Side-chain swaps in a minibinder against an RNase H type-1 domain-containing protein

The starting design was an 80-residue helical minibinder: DDKILNLLRFMLKEIEKNMISADLMVVILEIIEKAKSRFSEEEIEILKEIFKLIREKFKNDPEYKKLMKLIKKLKKIMNN

Its target was an RNase H type-1 domain-containing protein, modelled with this sequence: MKKKYTTSVKKIIIYTDGGARGNPGPAGIGAVIKEGRKTIKEVSAYIGEATNNFAEYEALIRAFEEAHKLFGDKLKKMAVEVRMDSELIVRQMQGAYKVKDKNLKEQFARVGQLVGALQNISFVHIPREENAHADLLVNTAIDKGGK

Folding the sequences together gives this model.
């Protein structure tokens, strides 16, 4: 029998950002995991010397590691939307652009390991101004990382 | 815990959706080849479908010859 109403699928939105001061340079990652309008986890970490693109992928990896800690097996059936201000990385995760760098290819595969069991995942490009919270976490991490 | 199984699942979905490049598939298959000396029944079934899709969708890709070499190596492991 066909259901006449939808049961809501639990949805989270994950904002990620990564960056370096210099390319390469001191680098950090930021992520914000939201359920509705509620922030349920922030990730902010210094990652040492890295390129901007390496930091962007590391942010994805760390965000998914945290999502797995928070939700465990429930994550597999949740709707997960990742929002990033890097069009390049979003297009690479969508298969539209080639990943040339060996280290980035390895990070891409790590993302694949983390998301391979998830039934409902998407990657969405957003304007930089819509990613301000994750950006603040990146800069905070870099500022603290020299200490 | 099942990092290689999840990677295989990811790769299959991306190929089915036409959302993965051949050169990225080479990297992923190399990781899998180096990580495993035996595959489970589920991993073998996913690998067989991946190989089928590679032959169907990528036979004109510049990286196809490299993909076929990796498939040959993986088939040896599948037979352990």
């Amino acid at each position: 029998m066909k259901k006449k109403y939808t049961t809501s699928v639990k949805k989270i939105i994950i904002y990620t950002d990564g960056g370096a001061r210099g390319n390469p340079g001191p680098a950090g990652i930021g992520a914000v995991i939201k359920e509705g309008r509620k922030t349920i986890k922030e990730v902010s970490a210094y990652i040492g010397e890295a390129t901007n693109n390496f930091a962007e992928y590391e942010a994805l990896i760390r965000a998914f590691e945290e999502a797995h800690k928070l939700f465990g097996d429930k994550l597999k059936k949740m709707a997960v939307e990742v929002r990033m201000d890097s069009e390049l990385i979003v297009r690479q995760m969508q298969g539209a652009y080639k990943v040339k760098d060996k280290n980035l290819k390895e990070q891409f595969a790590r993302v694949g390991q983390l998301v391979g069991a998830l039934q409902n995942i998407s990657f969405v490009h957003i304007p930089r101004e819509e990613n301000a919270h994750a950006d603040l976490l990146v800069n905070t991490a870099i500022d603290k990382g020299g200490k | 815990d099942d990092k290689i199984l999840n990677l295989l699942r990811f790769m299959l979905k991306e190929i089915e959706k036409n959302m993965i490049s051949a050169d990225l598939m080479v990297v992923i298959l190399e990781i899998i080849e180096k990580a495993k000396s035996r595959f489970s029944e589920e991993e073998i079934e996913i690998l067989k479908e991946i190989f089928k899709l590679i032959r169907e969708k990528f036979k004109n890709d510049p990286e196809y010859k490299k993909l076929m070499k990796l498939i040959k190596k993986l088939k040896k492991i599948m037979n352990n």

The binder sat with its first two helices against a helical stretch of the target. From helix 1, Leu7 lay against target Ala109, Gly112 and Gln113, Phe10 covered Phe108, Gly112 and Val115, and Lys13 hydrogen-bonded to the backbone of Gly116 and Leu118. In the binder's loop, Met19 rested on target Gln94 and shared a backbone hydrogen bond with Gly95. From helix 2, Asp23 met target Lys98, Leu24 met Lys105 and Phe108, Val27 met Lys105, and Ile28 met Phe108.

All structures and outcomes here were predicted by computation, and none was measured. Every swap was in the binder, and each mutant was built on the running best and compared with it.

1. With p.Phe10Gln, the modelled interface deteriorated sharply. The phenylalanine ring had covered target Phe108, Gly112 and Val115, whereas the mutant could not be placed reliably on the target. A glycine leaves a hollow on a helix surface, and a flexible, polar glutamine was probably a poor substitute for the ring lying across it.

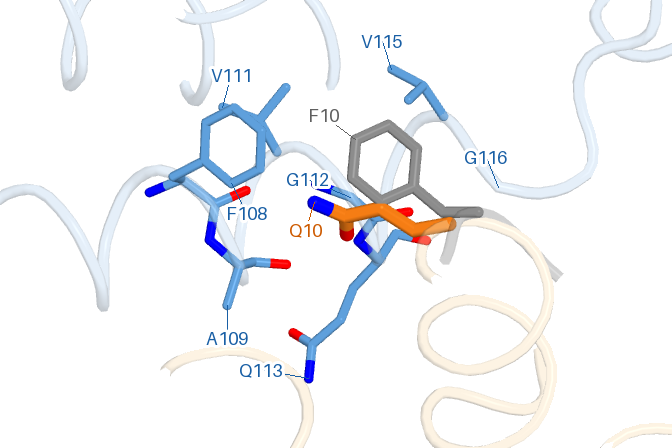
The p.Phe10Gln mutant laid onto the earlier pose, with the old side chain gray, the new one orange and target residues including Phe108, Gly112 and Val115 blue. In every panel, a dashed line is a polar contact in that particular model; the text goes by what most predictions agree on, which may be fewer bonds.

2. The swap p.Lys13Asn left the modelled interface essentially unchanged. Lysine had hydrogen-bonded to the target backbone at Gly116 and Leu118, while the shorter asparagine found no lasting partner. Those bonds apparently contributed little, perhaps because water competes well for them. Lys13 stayed.

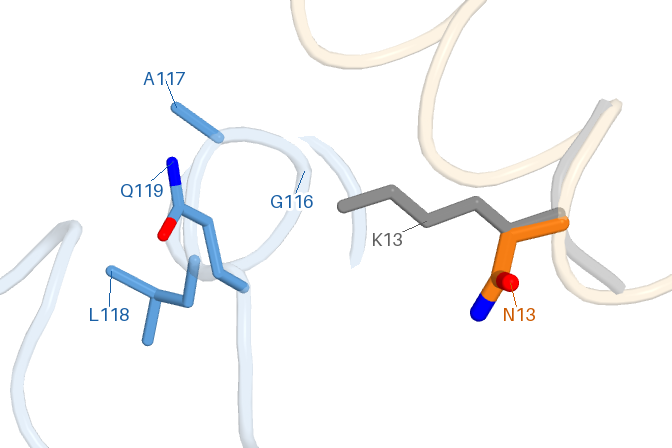
The p.Lys13Asn swap beside target Gly116, Ala117 and Leu118.

3. For p.Phe10Val, the predicted effect was strongly negative. No dependable binding arrangement replaced the one built around target Phe108, Gly112 and Val115. Valine is nonpolar but small and less suited to helices. Taken with glutamine, it suggested that this position needed the size or flat shape of the ring as well as its hydrophobicity.

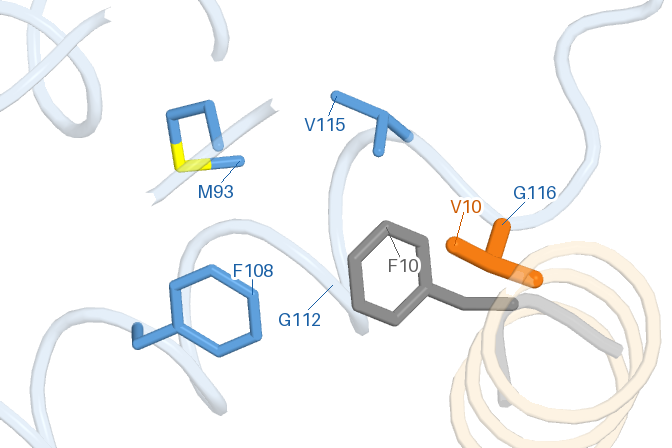
The p.Phe10Val mutant laid onto the earlier pose, near target Met93, Phe108, Gly112 and Val115.

4. Pairing p.Lys3Arg with p.Leu24Met improved the modelled interface. Arg3 settled against target Gln113, which lysine had only grazed. Met24 kept leucine's contacts with target Lys105 and Phe108 and also reached Val99. Both side chains offered extra reach, but neither could be credited alone. The pair entered the running best.

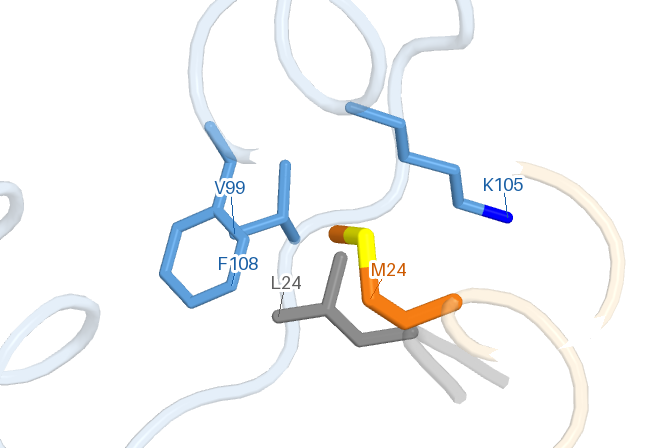
The p.Leu24Met swap among target Val99, Lys105 and Phe108.

5. In the loop, p.Ser21Phe had a large negative predicted effect. Serine had sat against target Lys98, and with phenylalanine the binder's placement became uncertain. The bulky ring may have crowded that approach or distorted the loop between the two contacting helices.

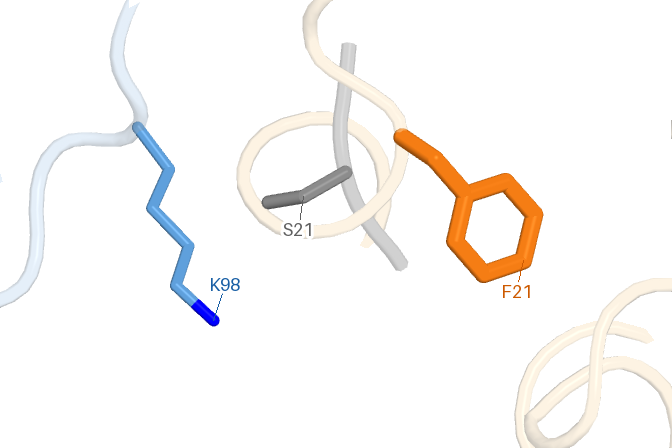
The p.Ser21Phe swap next to target Lys98.

6. The predicted effect of p.Met24Val was about neutral. Valine gave up target Val99 but held Lys105 and Phe108, while binder Asp23 gained packing against Lys105. A smaller hydrophobic residue therefore seemed adequate, with the Val99 contact either dispensable or compensated. The running best kept Met24.

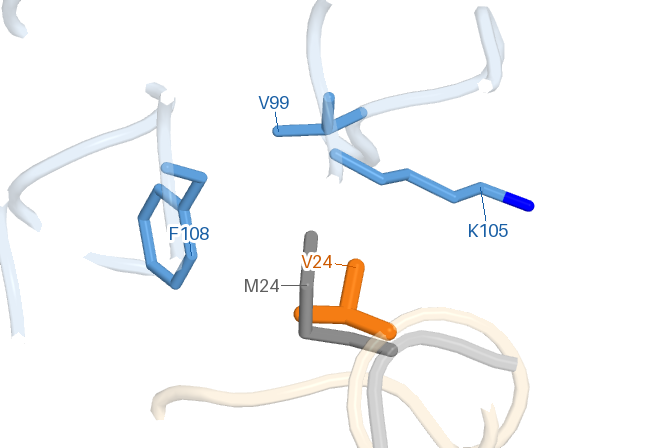
The p.Met24Val swap with target Val99, Lys105 and Phe108.

7. After p.Asp23Glu, the modelled interface deteriorated. Aspartate had only brushed target Lys105 in the running best, whereas glutamate formed a salt bridge with Lys98. An exposed ion pair may not repay the cost of ordering two flexible side chains, though the contacts alone did not explain the decline.

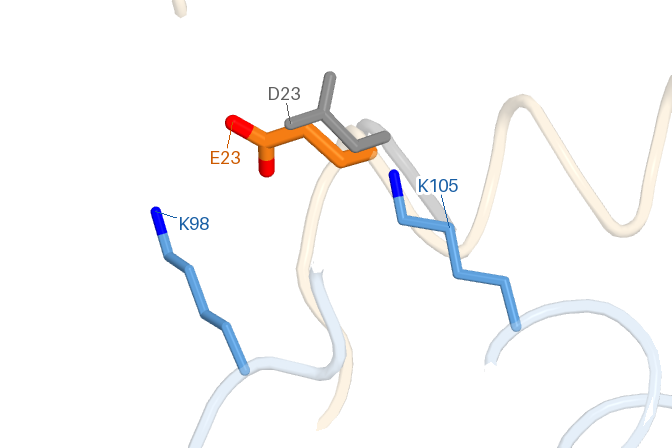
The p.Asp23Glu swap with target Lys98 and Lys105.

8. On helix 1, p.Leu7Met made the modelled interface deteriorate severely. Leucine had fitted against target Ala109, Gly112 and Gln113, but the mutant yielded no trustworthy placement. Since both residues are hydrophobic, shape was the likely issue, with branched leucine suiting this shallow surface better than a flexible, unbranched chain.

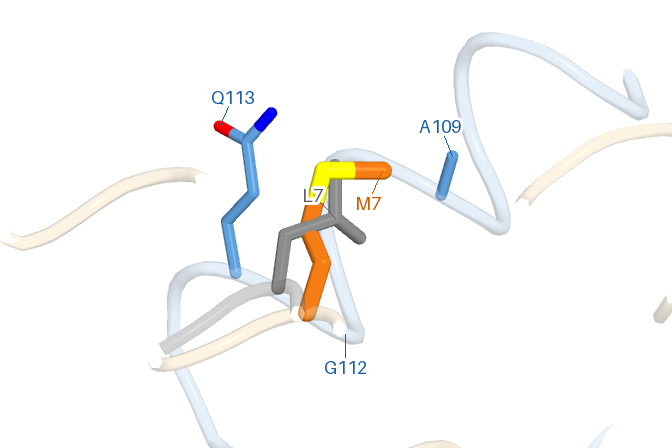
The p.Leu7Met swap facing target Ala109, Gly112 and Gln113.

9. The mutant carrying p.Asn6Arg showed a strongly negative predicted effect. Asparagine had lain against target Gln113 and Gly116, and with arginine the complex was no longer well defined. Excess length or added positive charge near binder Arg3 and Arg9 could have been responsible.

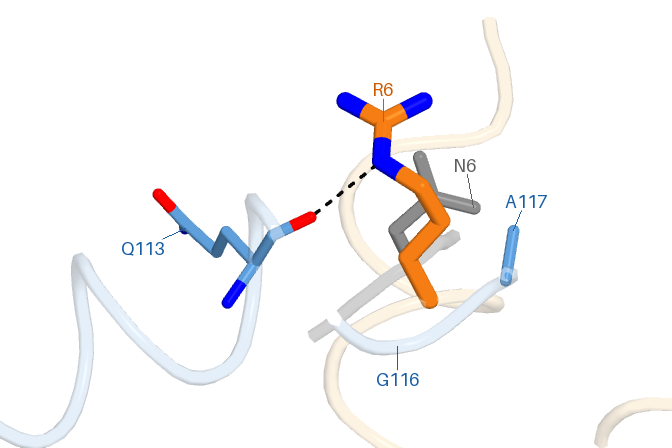
The p.Asn6Arg swap near target Gln113, Gly116 and Ala117.

10. With p.Ile4Tyr, the predicted effect was positive. Both isoleucine and tyrosine made only glancing contact with target Gln113, so the contacts offered no explanation. An effect on the binder's own packing was possible. Tyr4 joined the running best.

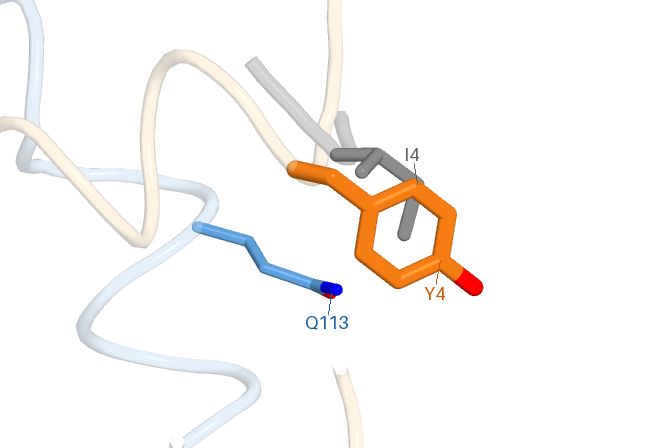
The p.Ile4Tyr swap beside target Gln113.

11. The modelled interface held roughly level after p.Ile28Phe. Isoleucine by now only skimmed target Ala109, while phenylalanine pressed against both Phe108 and Ala109, and binder Arg9 picked up target Gly116. There was evidently room for a larger hydrophobic group, but more contact brought no clear benefit. Ile28 was retained.

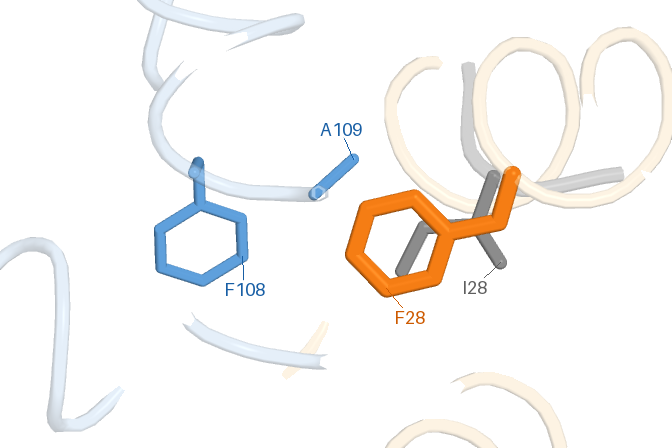
The p.Ile28Phe swap by target Phe108 and Ala109.

12. A turn further along helix 2, p.Ile31Val had a negative predicted effect. A faint contact with target Ala109 gave way to an equally faint one with Gln113, which explained little. Removing one carbon may have loosened the packing that supported the binder's contacting helices.

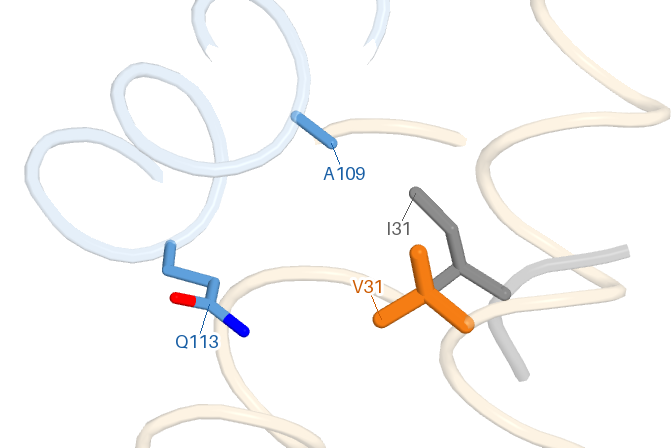
The p.Ile31Val swap near target Ala109 and Gln113.

13. Under p.Met24Ser, the modelled interface deteriorated. Serine kept target Phe108 but lost Val99 and Lys105. Valine had given up Val99 without penalty, so the likelier costs were losing the hydrocarbon stem of Lys105 and placing a polar hydroxyl in a nonpolar patch.

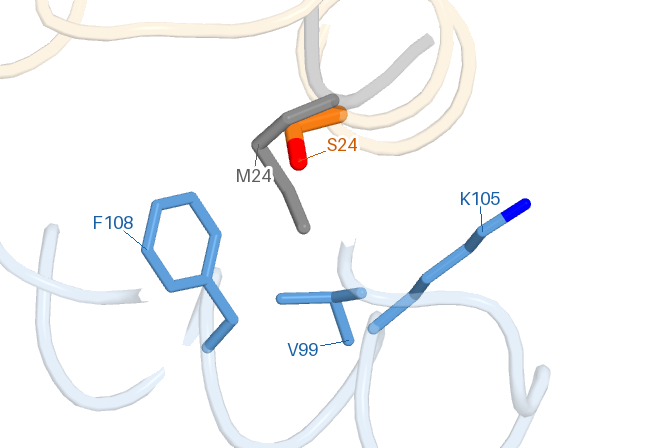
The p.Met24Ser swap among target Val99, Lys105 and Phe108.

14. The loop swap p.Met19Lys improved the modelled interface. Methionine had rested on target Gln94, and lysine lay along both Gln94 and Gly95. Its long stem could preserve packing while its charged tip plausibly suited this polar edge better. Lys19 was carried forward.

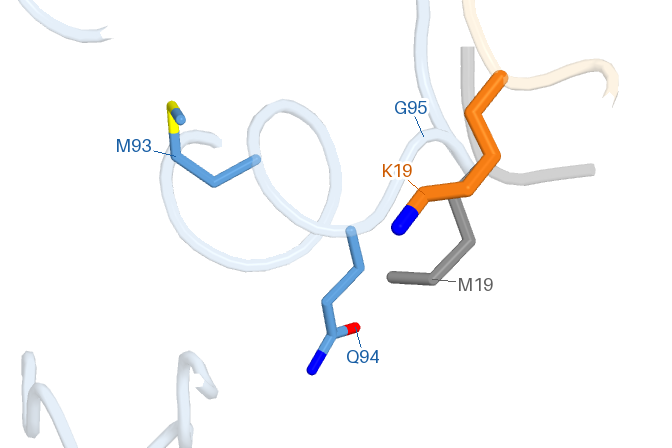
The p.Met19Lys swap alongside target Met93, Gln94 and Gly95.

15. For p.Glu14Lys, the predicted effect was strongly positive. Glutamate had lacked a consistent target partner, whereas lysine hydrogen-bonded to the backbone of Met93. Lysine can donate to a carbonyl oxygen that a carboxylate would repel, and this may have seated the whole binder better: its Arg3, Asn6 and Asp23 also gained packing against target Gln113, Gly116 and Lys105, respectively. This mutant became the running best.

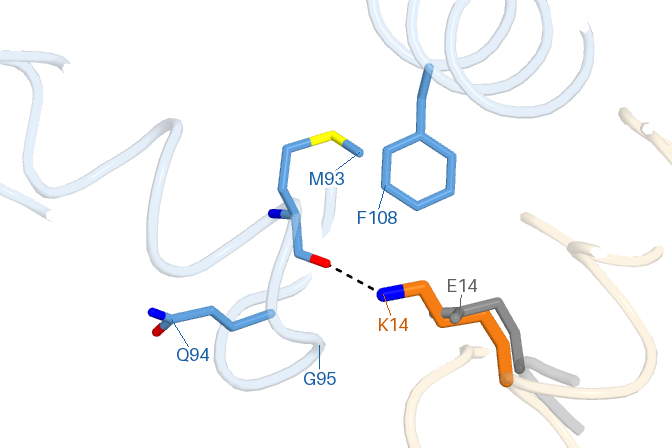
The p.Glu14Lys swap near target Met93, Gln94, Gly95 and Phe108.

16. With p.Ile28Ser, the modelled interface deteriorated greatly. Either residue only grazed target Ala109, although binder Met24 lost target Val99. That seemed too little to explain so large a drop. As phenylalanine had been tolerated, hydrophobic bulk at position 28 probably helped hold the binding face in shape.

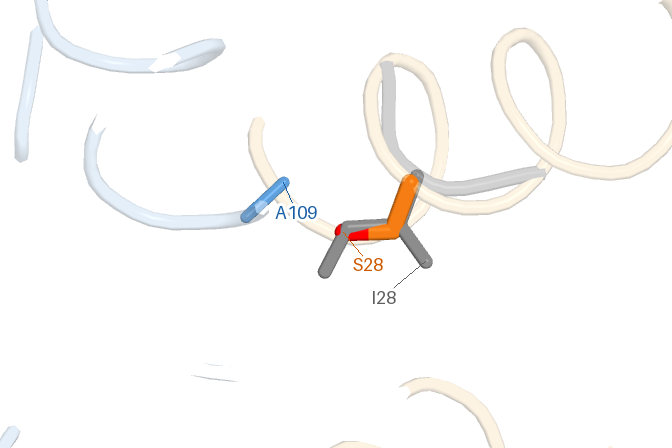
The p.Ile28Ser swap beside target Ala109.

17. Together, p.Asn6Gln and p.Asp23Glu had a negative predicted effect. Gln6 kept target Gln113 and Gly116 and added packing and a backbone hydrogen bond at Ala117. Asp23 had packed against target Lys105 and formed a salt bridge with it, but Glu23 merely brushed Lys98 and Lys105. Glutamate's earlier result made it the likelier cause, though the effect of Gln6 alone remained unknown. Neither was kept.

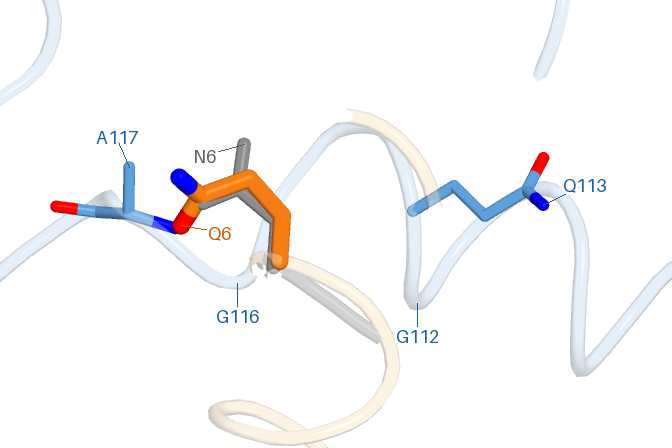
The p.Asn6Gln swap with target Gly112, Gln113, Gly116 and Ala117.

18. The swap p.Ile31Met made no appreciable difference to the modelled interface. Methionine rested against target Ala109, which isoleucine had scarcely reached. Alongside the valine result, this suggested that sufficient nonpolar volume mattered more here than direct target contact. Ile31 stayed.

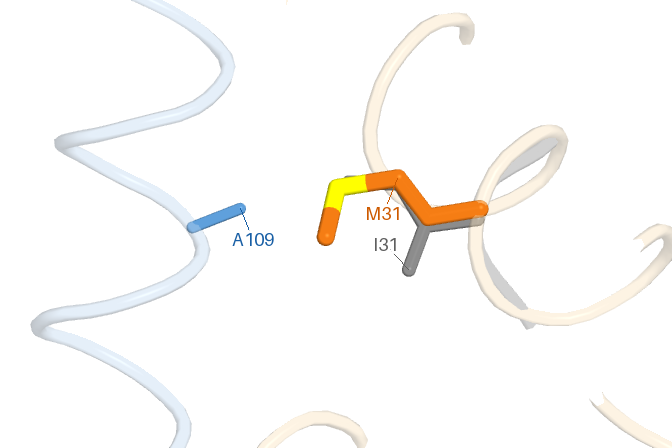
The p.Ile31Met swap next to target Ala109.

The overall best was mutant 15, carrying p.Lys3Arg, p.Ile4Tyr, p.Glu14Lys, p.Met19Lys and p.Leu24Met. Its interface was confidently predicted and greatly improved over the start.

Its sequence was: DDRYLNLLRFMLKKIEKNKISADMMVVILEIIEKAKSRFSEEEIEILKEIFKLIREKFKNDPEYKKLMKLIKKLKKIMNN

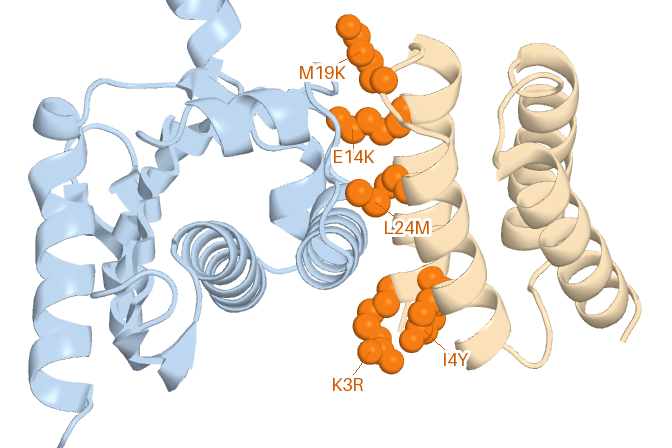
The whole final complex, with the target pale blue, the binder pale orange and side chains that differ from the start as orange spheres.

For this target, the predictions favored a closely fitted hydrophobic center over the surface from Phe108 to Val115, supplied by an aromatic ring at binder position 10 and a leucine at 7. Beside it, they favored a nonpolar residue such as methionine or valine at binder position 24, against target Lys105 and Phe108. Binder positions 28 and 31 did best with hydrophobic side chains at least as large as isoleucine, probably as structural support.

Around that center, the predictions favored lysine at binder position 14, which reached the backbone of target Met93 and gave the largest gain, and lysine at 19, near target Gly95. They also favored keeping the binder's compact Asn6, Ser21 and Asp23, the last paired with target Lys105. Tyr4 helped for unclear reasons, Arg3 was only tested in a pair, and the hydrogen bonds of Lys13 appeared dispensable. The predictions argued against replacing the central ring or leucine, putting serine at 24 or 28, shrinking 31, introducing arginine at 6 or phenylalanine at 21, and lengthening Asp23, even when that produced a new salt bridge.